A proline set in a surface helix is the landmark of this site on a SAM-dependent methyltransferase from an unclassified Stenotrophomonas. An 82-residue minibinder lays its β-sheet across that helix and runs one strand alongside the target's N-terminus.

Target sequence: MPGVKTRNVKVTIGGDSYLLRILSDKQQVSDLEGHRKRLHISSAQWGLFGQLWPSGQLLAQAMCRFDIEGKRTLQLSCGIGLASIVLMRRGVEVIASDEHPLAEPFLAHNAALNGLPPVQFHQLRHGRELPTLGNFDLIIASDVLHDRSQAEVIANVVRHHAKPRAEVVLTDPGLSSREEFSQMLVKQRFALKLTRCRMHDSDREPYRGQLLHYSRNMITATT

Starting binder: MSEEELRRILEDAKEAARKMRRENEGFKLFISEGRLVAVLRESPNRYRVWILLEDSGSMDVYILTRDGDSFTVRKLSESERR

Predicted complex (target, then binder):
Amino acid sequence: MPGVKTRNVKVTIGGDSYLLRILSDKQQVSDLEGHRKRLHISSAQWGLFGQLWPSGQLLAQAMCRFDIEGKRTLQLSCGIGLASIVLMRRGVEVIASDEHPLAEPFLAHNAALNGLPPVQFHQLRHGRELPTLGNFDLIIASDVLHDRSQAEVIANVVRHHAKPRAEVVLTDPGLSSREEFSQMLVKQRFALKLTRCRMHDSDREPYRGQLLHYSRNMITATT
Amino acid sequence: MSEEELRRILEDAKEAARKMRRENEGFKLFISEGRLVAVLRESPNRYRVWILLEDSGSMDVYILTRDGDSFTVRKLSESERR
Repeated sequence: MPGVKTRNVKVTIGGDSYLLRILSDKQQVSDLEGHRKRLHISSAQWGLFGQLWPSGQLLAQAMCRFDIEGKRTLQLSCGIGLASIVLMRRGVEVIASDEHPLAEPFLAHNAALNGLPPVQFHQLRHGRELPTLGNFDLIIASDVLHDRSQAEVIANVVRHHAKPRAEVVLTDPGLSSREEFSQMLVKQRFALKLTRCRMHDSDREPYRGQLLHYSRNMITATT
Repeated sequence: MSEEELRRILEDAKEAARKMRRENEGFKLFISEGRLVAVLRESPNRYRVWILLEDSGSMDVYILTRDGDSFTVRKLSESERR
């Protein structure tokens, strides 16, 4: 019986080792095309799930040293869960989310592979449904600004779920909707600090990407 | 649930991922009856199974408990998943 093949990979993030289960190849993911159409997940979105992308590793590396004490954290588009797992190892309350149906089982297994309890997961549904999860000090994601529609979804999640004092940290290789997303967050009183990053993590071209750090501190006025 | 109890919960999640031997032990992913299925072994006799709902894009979650040569199957409610 042909199954969907997975493999374990070991990755070093911030000097620590993590064991992760990933999908074996992009071609194997494409073999599930009949399911993705029925689920209304785009071909590109379906094909990106289950891999260990450089921007996801950059986000995880940033989370190794990020000031997280006492911060309730939401990860959007968690994929196989690497950044959430890094934070869970540090003792952070993390809620992870993704729209891909396999995200929850992969996250559950990957947490267990690293000796962690289950990560709280909430499936984010595009469009109308917003999670009833309260508010967060930190919202993180990687590779989420591919187009305006996604930028608007993320900005709306921030509007509903970021505390008055909050941070949003995104990583990507320089996706096209960054400027529009930043304008949306400036309207919400966030200030941006952009850091360009390089990572050498394969036999291929070095990864060149960016870390977008948005911060807001809206002090409630005394009346 | 219907359709012969979702074909006996997809043959008891394909016999708990065929006893989850050797490689990939503890987690397996496959297609059964056109549905994506993930199986995680939580303990020697306890498995967590996700089965994709074709109409909603979300997974139903079941706990399979091995009792001799058979499984007891329980579906998790939404409140139990939170």

None of these binders has been made or assayed, and all structures and binding effects are computed. Mutations always refer to the binder, and each design is compared with the baseline, the best design up to that point.

## Design 1: Asn24Gln + Phe27Val

Loop residue Asn24 and first-strand Phe27 both hydrogen-bond to target Arg21 through backbone atoms, and the ring lies against target Pro105, Phe106 and His109. For this variant, predicted affinity falls steeply, and no reliable binding mode emerges. Valine probably cannot fill the ring's space, although Gln24 may share the blame.

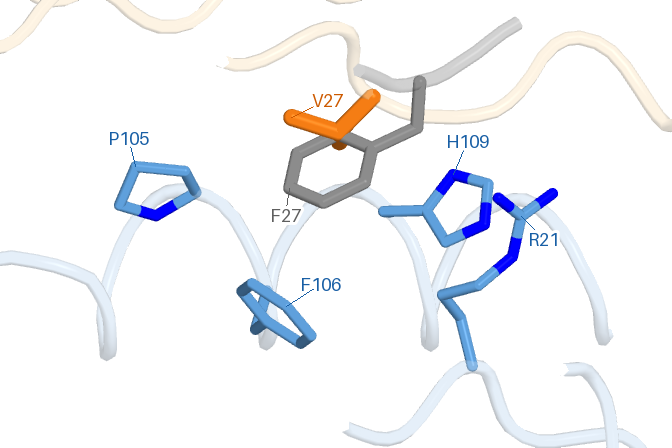
Phe27Val beside target Arg21, Pro105, Phe106 and His109, with the old side chain gray, the new one orange and target residues blue. In every panel, a dashed line is a polar contact in that particular model; the text follows the consensus of the predictions, so the two can differ.

## Design 2: Trp50Val + Ser58Gln

Trp50, on the third strand, covers target Glu104, Pro105 and Ala108, while loop residue Ser58 grazes target Gln123. The pair probably impairs binding severely, and the binder's placement becomes uncertain. Losing the broad indole surface is the likelier cause, but it is not isolated.

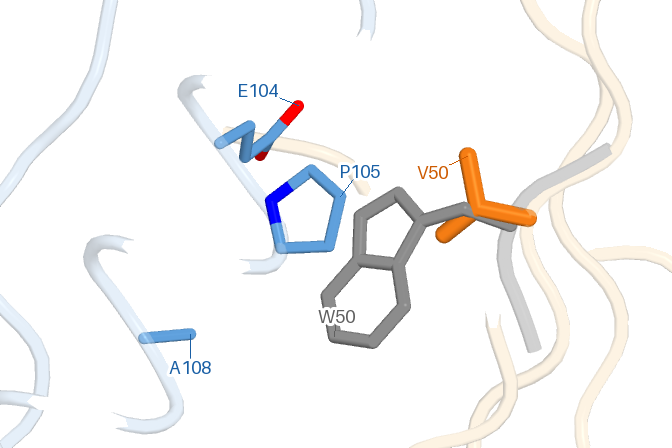
Trp50Val with target Glu104, Pro105 and Ala108.

## Design 3: Phe30Asn

Phe30, in the first strand, rests against target Met1. Here the mutation sharply lowers predicted binding, leaving no dependable complex. Asparagine is poorly suited to β-strands and may unsettle the segment that pairs with the target.

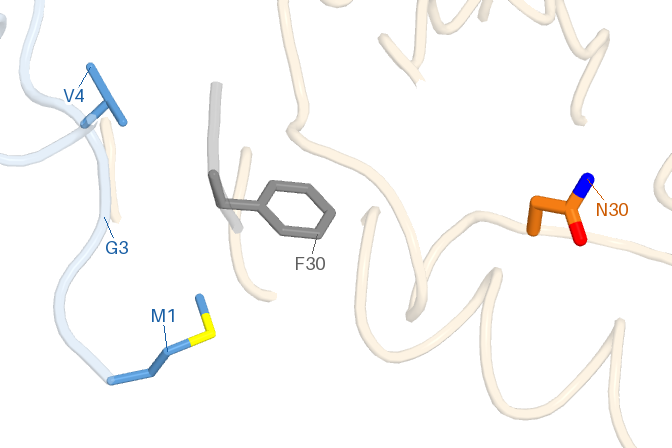
Phe30Asn overlaid on the earlier pose, near target Met1, Gly3 and Val4.

## Design 4: Gly34Leu + Trp50Ile

Gly34 makes a backbone hydrogen bond from its loop to target His35, and Trp50 spans the helix around target Pro105. The binder carrying both mutations is predicted to underperform the baseline by far. Its position is unresolved, but isoleucine may cover too little of the helix, and leucine may strain a turn suited to glycine.

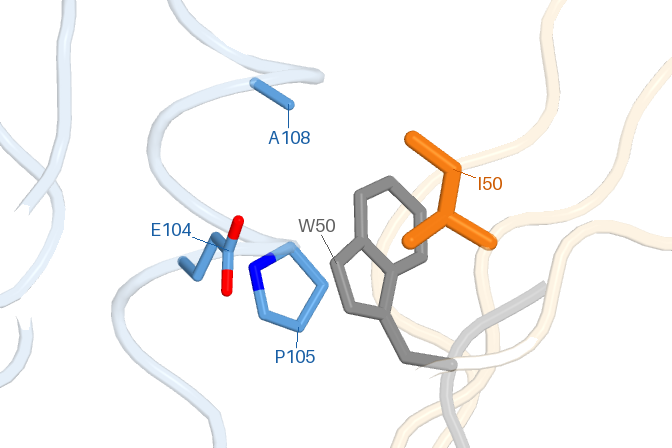
Trp50Ile overlaid on the earlier pose, with target Glu104, Pro105 and Ala108.

## Design 5: Phe27Tyr + Ala38Tyr

Phe27 and second-strand Ala38 both touch target Pro105. Modelled binding is greatly impaired, with no convincing docked arrangement. Both mutations add bulk around the same proline, so crowding is plausible.

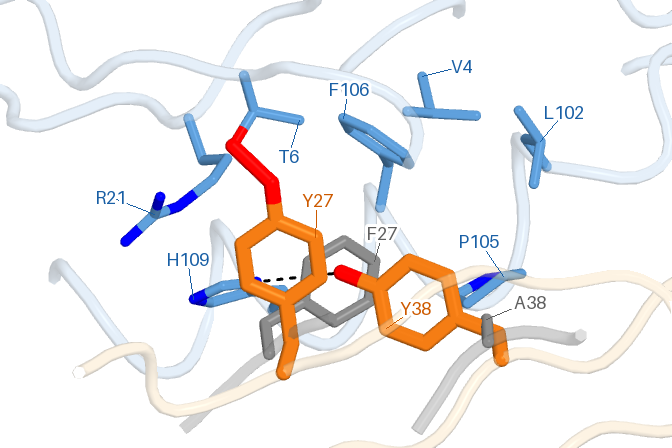
Phe27Tyr + Ala38Tyr among target Val4, Thr6, Arg21, Leu102, Pro105, Phe106 and His109.

## Design 6: Gly26Pro + Leu36Ile

Loop residue Gly26 brushes target His109, and Leu36, on the second strand, meets target Leu32 and Leu102. The combination is predicted to disfavor binding. Pro26 remains marginal, while Ile36 keeps both leucines and adds target His35. These contacts do not explain the decline.

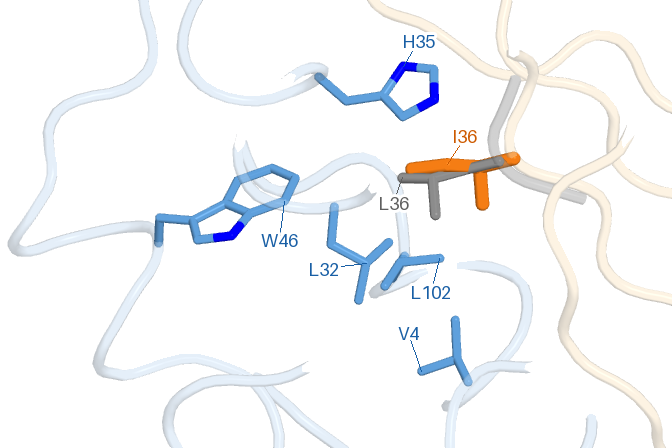
Leu36Ile with target Val4, Leu32, His35, Trp46 and Leu102.

## Design 7: Glu25Asp + Gly57Ser

Both positions lie in loops: Glu25 has no lasting target contact, and Gly57 forms a backbone hydrogen bond to target Gln123. Predicted affinity rises, and this design becomes the baseline.

Asp25 forms a salt bridge with target Arg21, its shorter side chain perhaps placing the charge better. Ser57 gives up the hydrogen bond and only skims target Arg38, Leu39, Gln123 and Arg125. However, binder Glu54 and Ser56 gain backbone hydrogen bonds to target Arg38, and binder Met59 reaches target Pro105. Either the salt bridge or this apparent resettling of the loop could be responsible.

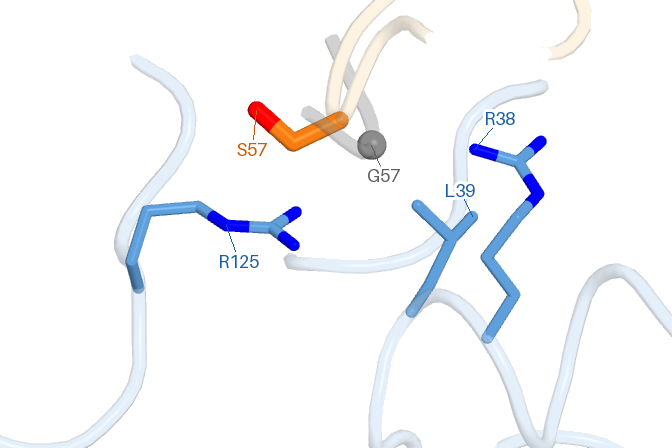
Gly57Ser near target Arg38, Leu39 and Arg125.

## Design 8: Leu29Met + Asp55Phe

First-strand Leu29 pairs backbone to backbone with target Val4 and nestles among target Val4, Leu102 and Phe106. Loop residue Asp55 lightly touches target Arg38. These mutations probably impair binding. Contacts are unchanged and offer no explanation, though methionine's flexibility or the loss of a negative charge near arginine could carry a cost.

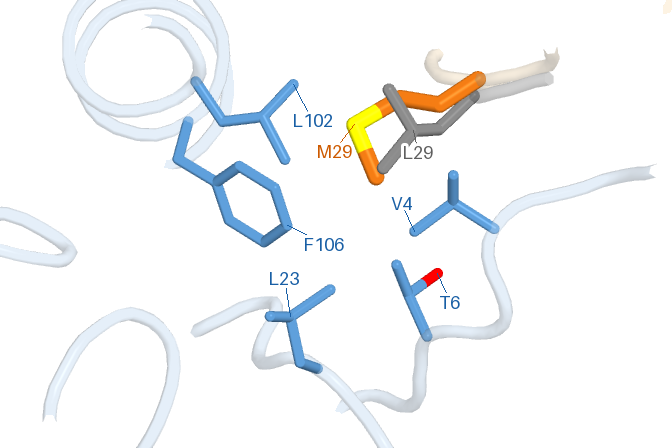
Leu29Met with target Val4, Thr6, Leu23, Leu102 and Phe106.

## Design 9: Phe27Trp + Gly34Gln

Phe27 sits among target Arg21, Pro105, Phe106 and His109, while Gly34 now only grazes target His35. Here the pair lowers computed binding drastically, and the complex is no longer well defined. The indole may be too large, or the turn may need glycine.

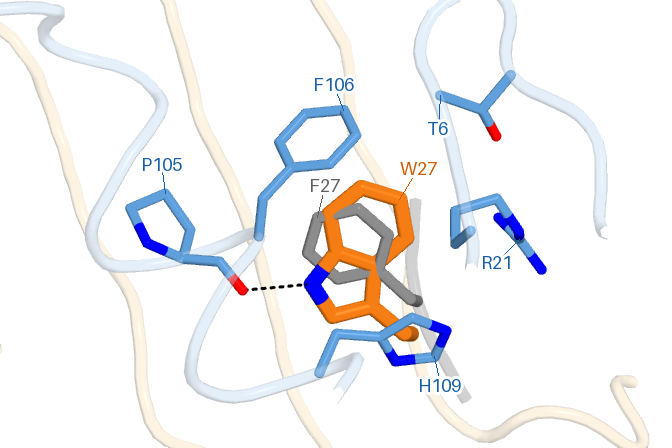
Phe27Trp with target Thr6, Arg21, Pro105, Phe106 and His109.

## Design 10: Phe30Glu + Ile31Met

Phe30 contacts target Met1, and its strand neighbor Ile31 shares a backbone hydrogen bond with target Pro2. This binder roughly matches the baseline in predicted binding and is not carried forward.

Glu30 just reaches target Pro2, and Met31 trades the hydrogen bond for contact with target Leu32. Binder Leu29 gains target Thr6, while binder Lys14 loses target Met1. The ring at position 30 thus seems dispensable, at least beside Met31, which suggests that Design 3 suffers from asparagine itself.

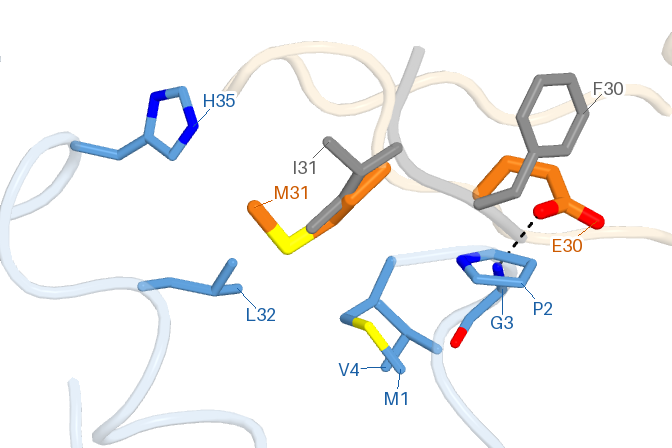
Phe30Glu + Ile31Met with target Met1, Pro2, Gly3, Val4, Leu32 and His35.

## Design 11: Arg21Leu + Arg35Ala

Neither the binder's Arg21, in its first helix, nor its second-strand Arg35 holds a steady target contact. Predicted binding is improved, and both mutations join the baseline.

The new residues also stay clear of the target, while binder Lys14 loses target Met1 and binder Ser56 loses its bond to target Arg38. Contacts therefore do not account for the gain. Shedding positive charge near a site bordered by arginines might help, as might a steadier fold.

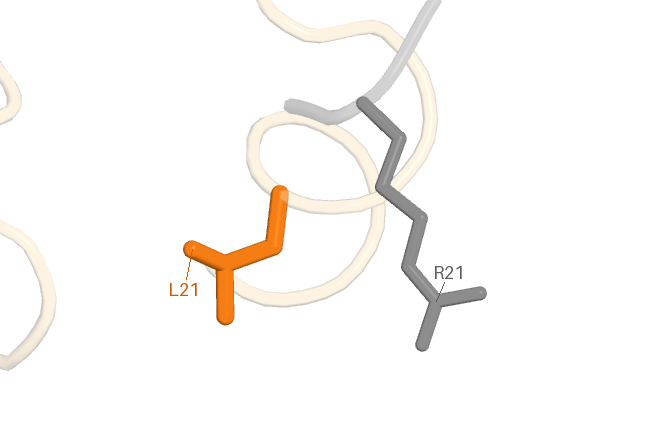
The binder's Arg21Leu, with no target residue close enough to draw.

## Design 12: Phe27Tyr + Glu54Met

Phe27 occupies its niche beside target Pro105, and loop residue Glu54 has a backbone hydrogen bond to target Arg38. The combination strongly disfavors binding in the prediction, and no trustworthy pose remains. Tyrosine now fares badly with two different partners, hinting that its hydroxyl does not fit, although the lost acid may also matter.

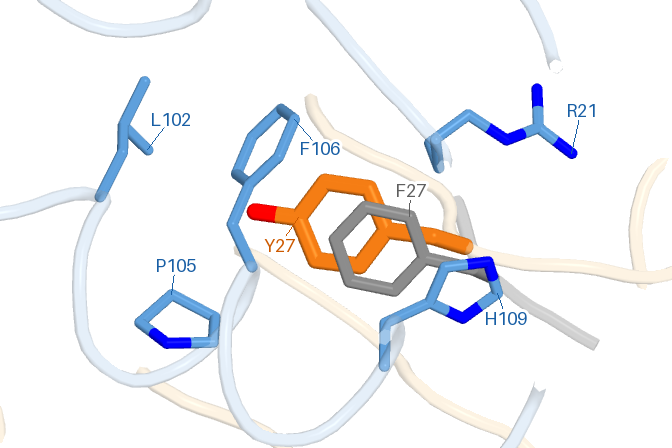
Phe27Tyr with target Arg21, Leu102, Pro105, Phe106 and His109.

## Design 13: Leu36Glu

Leu36 lies against target Leu32 and Leu102. For this variant, expected affinity falls a long way. Glu36 makes only glancing contact with target Val29, Ser30 and Leu102, and a new contact between binder Asp12 and target Met1 does not compensate. A carboxylate, costly to strip of water, is probably a poor partner for this greasy patch.

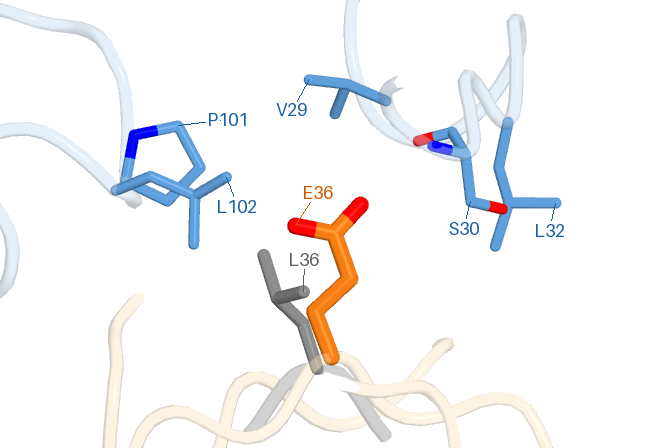
Leu36Glu near target Val29, Ser30, Leu32, Pro101 and Leu102.

## Design 14: Gly26Pro + Val61Ala

Gly26 sits at the edge of target His109, and Val61, on the fourth strand, has no persistent target contact. The pair probably makes little difference to binding, and the baseline stands. Pro26 leans more fully on the histidine, while Ala61 remains away from the target. Both mutations could be neutral, or their effects could cancel.

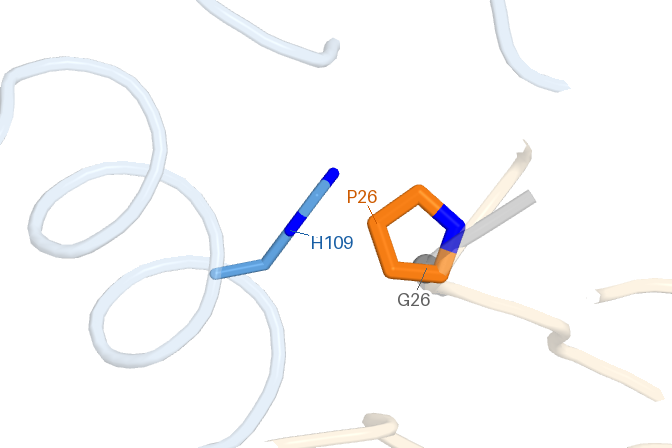
Gly26Pro beside target His109.

## Design 15: Leu29Lys + Gly34Ser

Leu29 fills the space among target Val4, Leu102 and Phe106, and Gly34 skirts target His35. Here the mutations lower predicted binding greatly, and the binder finds no credible placement. Burying lysine's charge is a likely penalty, though the turn has also lost its glycine.

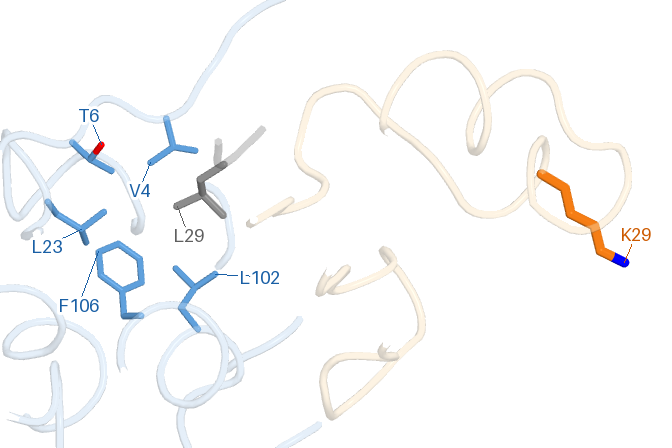
Leu29Lys overlaid on the earlier pose, with target Val4, Thr6, Leu23, Leu102 and Phe106.

## Design 16: Gly26Pro

Gly26, just before the first strand, makes only faint contact with target His109. The binder carrying proline here is predicted to outperform the baseline by a wide margin, and it becomes the new baseline.

Pro26 itself still only brushes the histidine, and binder Asp12 gains contact with target Met1, which hardly explains so large an effect. Proline may instead stiffen the loop that presents Asp25 and Phe27. In hindsight, Val61Ala appears to cancel this benefit in Design 14, and Leu36Ile may outweigh it on the earlier baseline of Design 6.

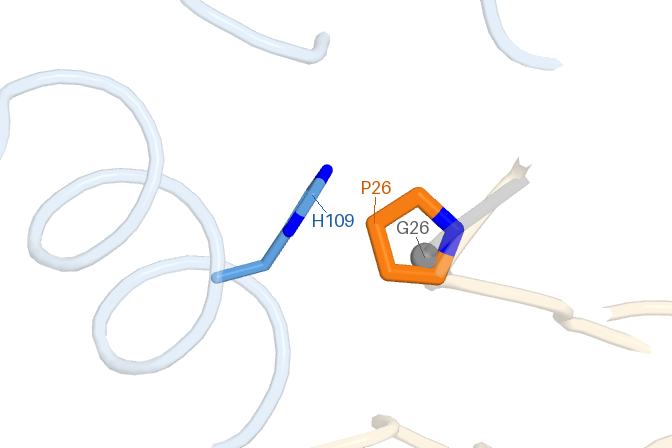
Gly26Pro next to target His109.

## What the target wants

Design 16 is the best overall, with far better predicted binding than the start and a confidently modelled interface. It carries Arg21Leu + Glu25Asp + Gly26Pro + Arg35Ala + Gly57Ser.

Final binder: MSEEELRRILEDAKEAARKMLRENDPFKLFISEGALVAVLRESPNRYRVWILLEDSSSMDVYILTRDGDSFTVRKLSESERR

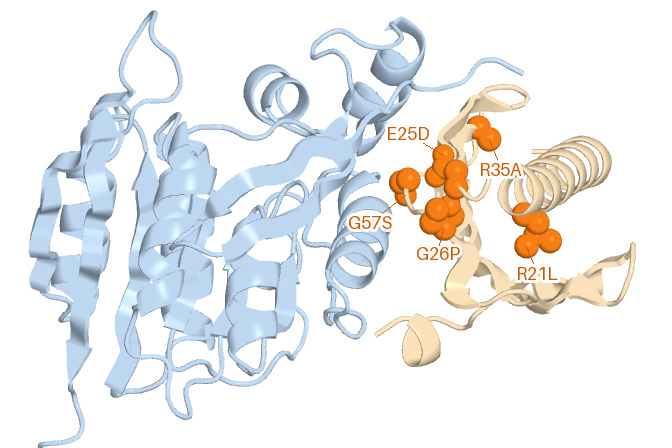
The final complex, with the target pale blue, the binder pale orange and side chains that differ from the start as orange spheres.

The predictions favor close nonpolar cover of the helix around target Pro105, supplied by binder Phe27, Ala38, Leu40 and Trp50. They also favor leucine at binder positions 29 and 36, on either side of target Leu102, with the first strand pairing along the target's N-terminus. At the rim, binder Asp25 and Arg81 form salt bridges with target Arg21 and Glu104, and the loop holding binder Glu54 and Ser57 hydrogen-bonds to target Arg38 and Arg125. Proline at binder position 26 is the clearest single gain, and the best design also lacks the binder's arginines at 21 and 35.

Among binder mutations, the predictions argue most directly against glutamate at 36, asparagine at 30 and alanine at 61. Resizing Phe27, shrinking Trp50, enlarging Ala38, charging position 29 and replacing Gly34 also look unfavorable, although each appears only in combination with another mutation.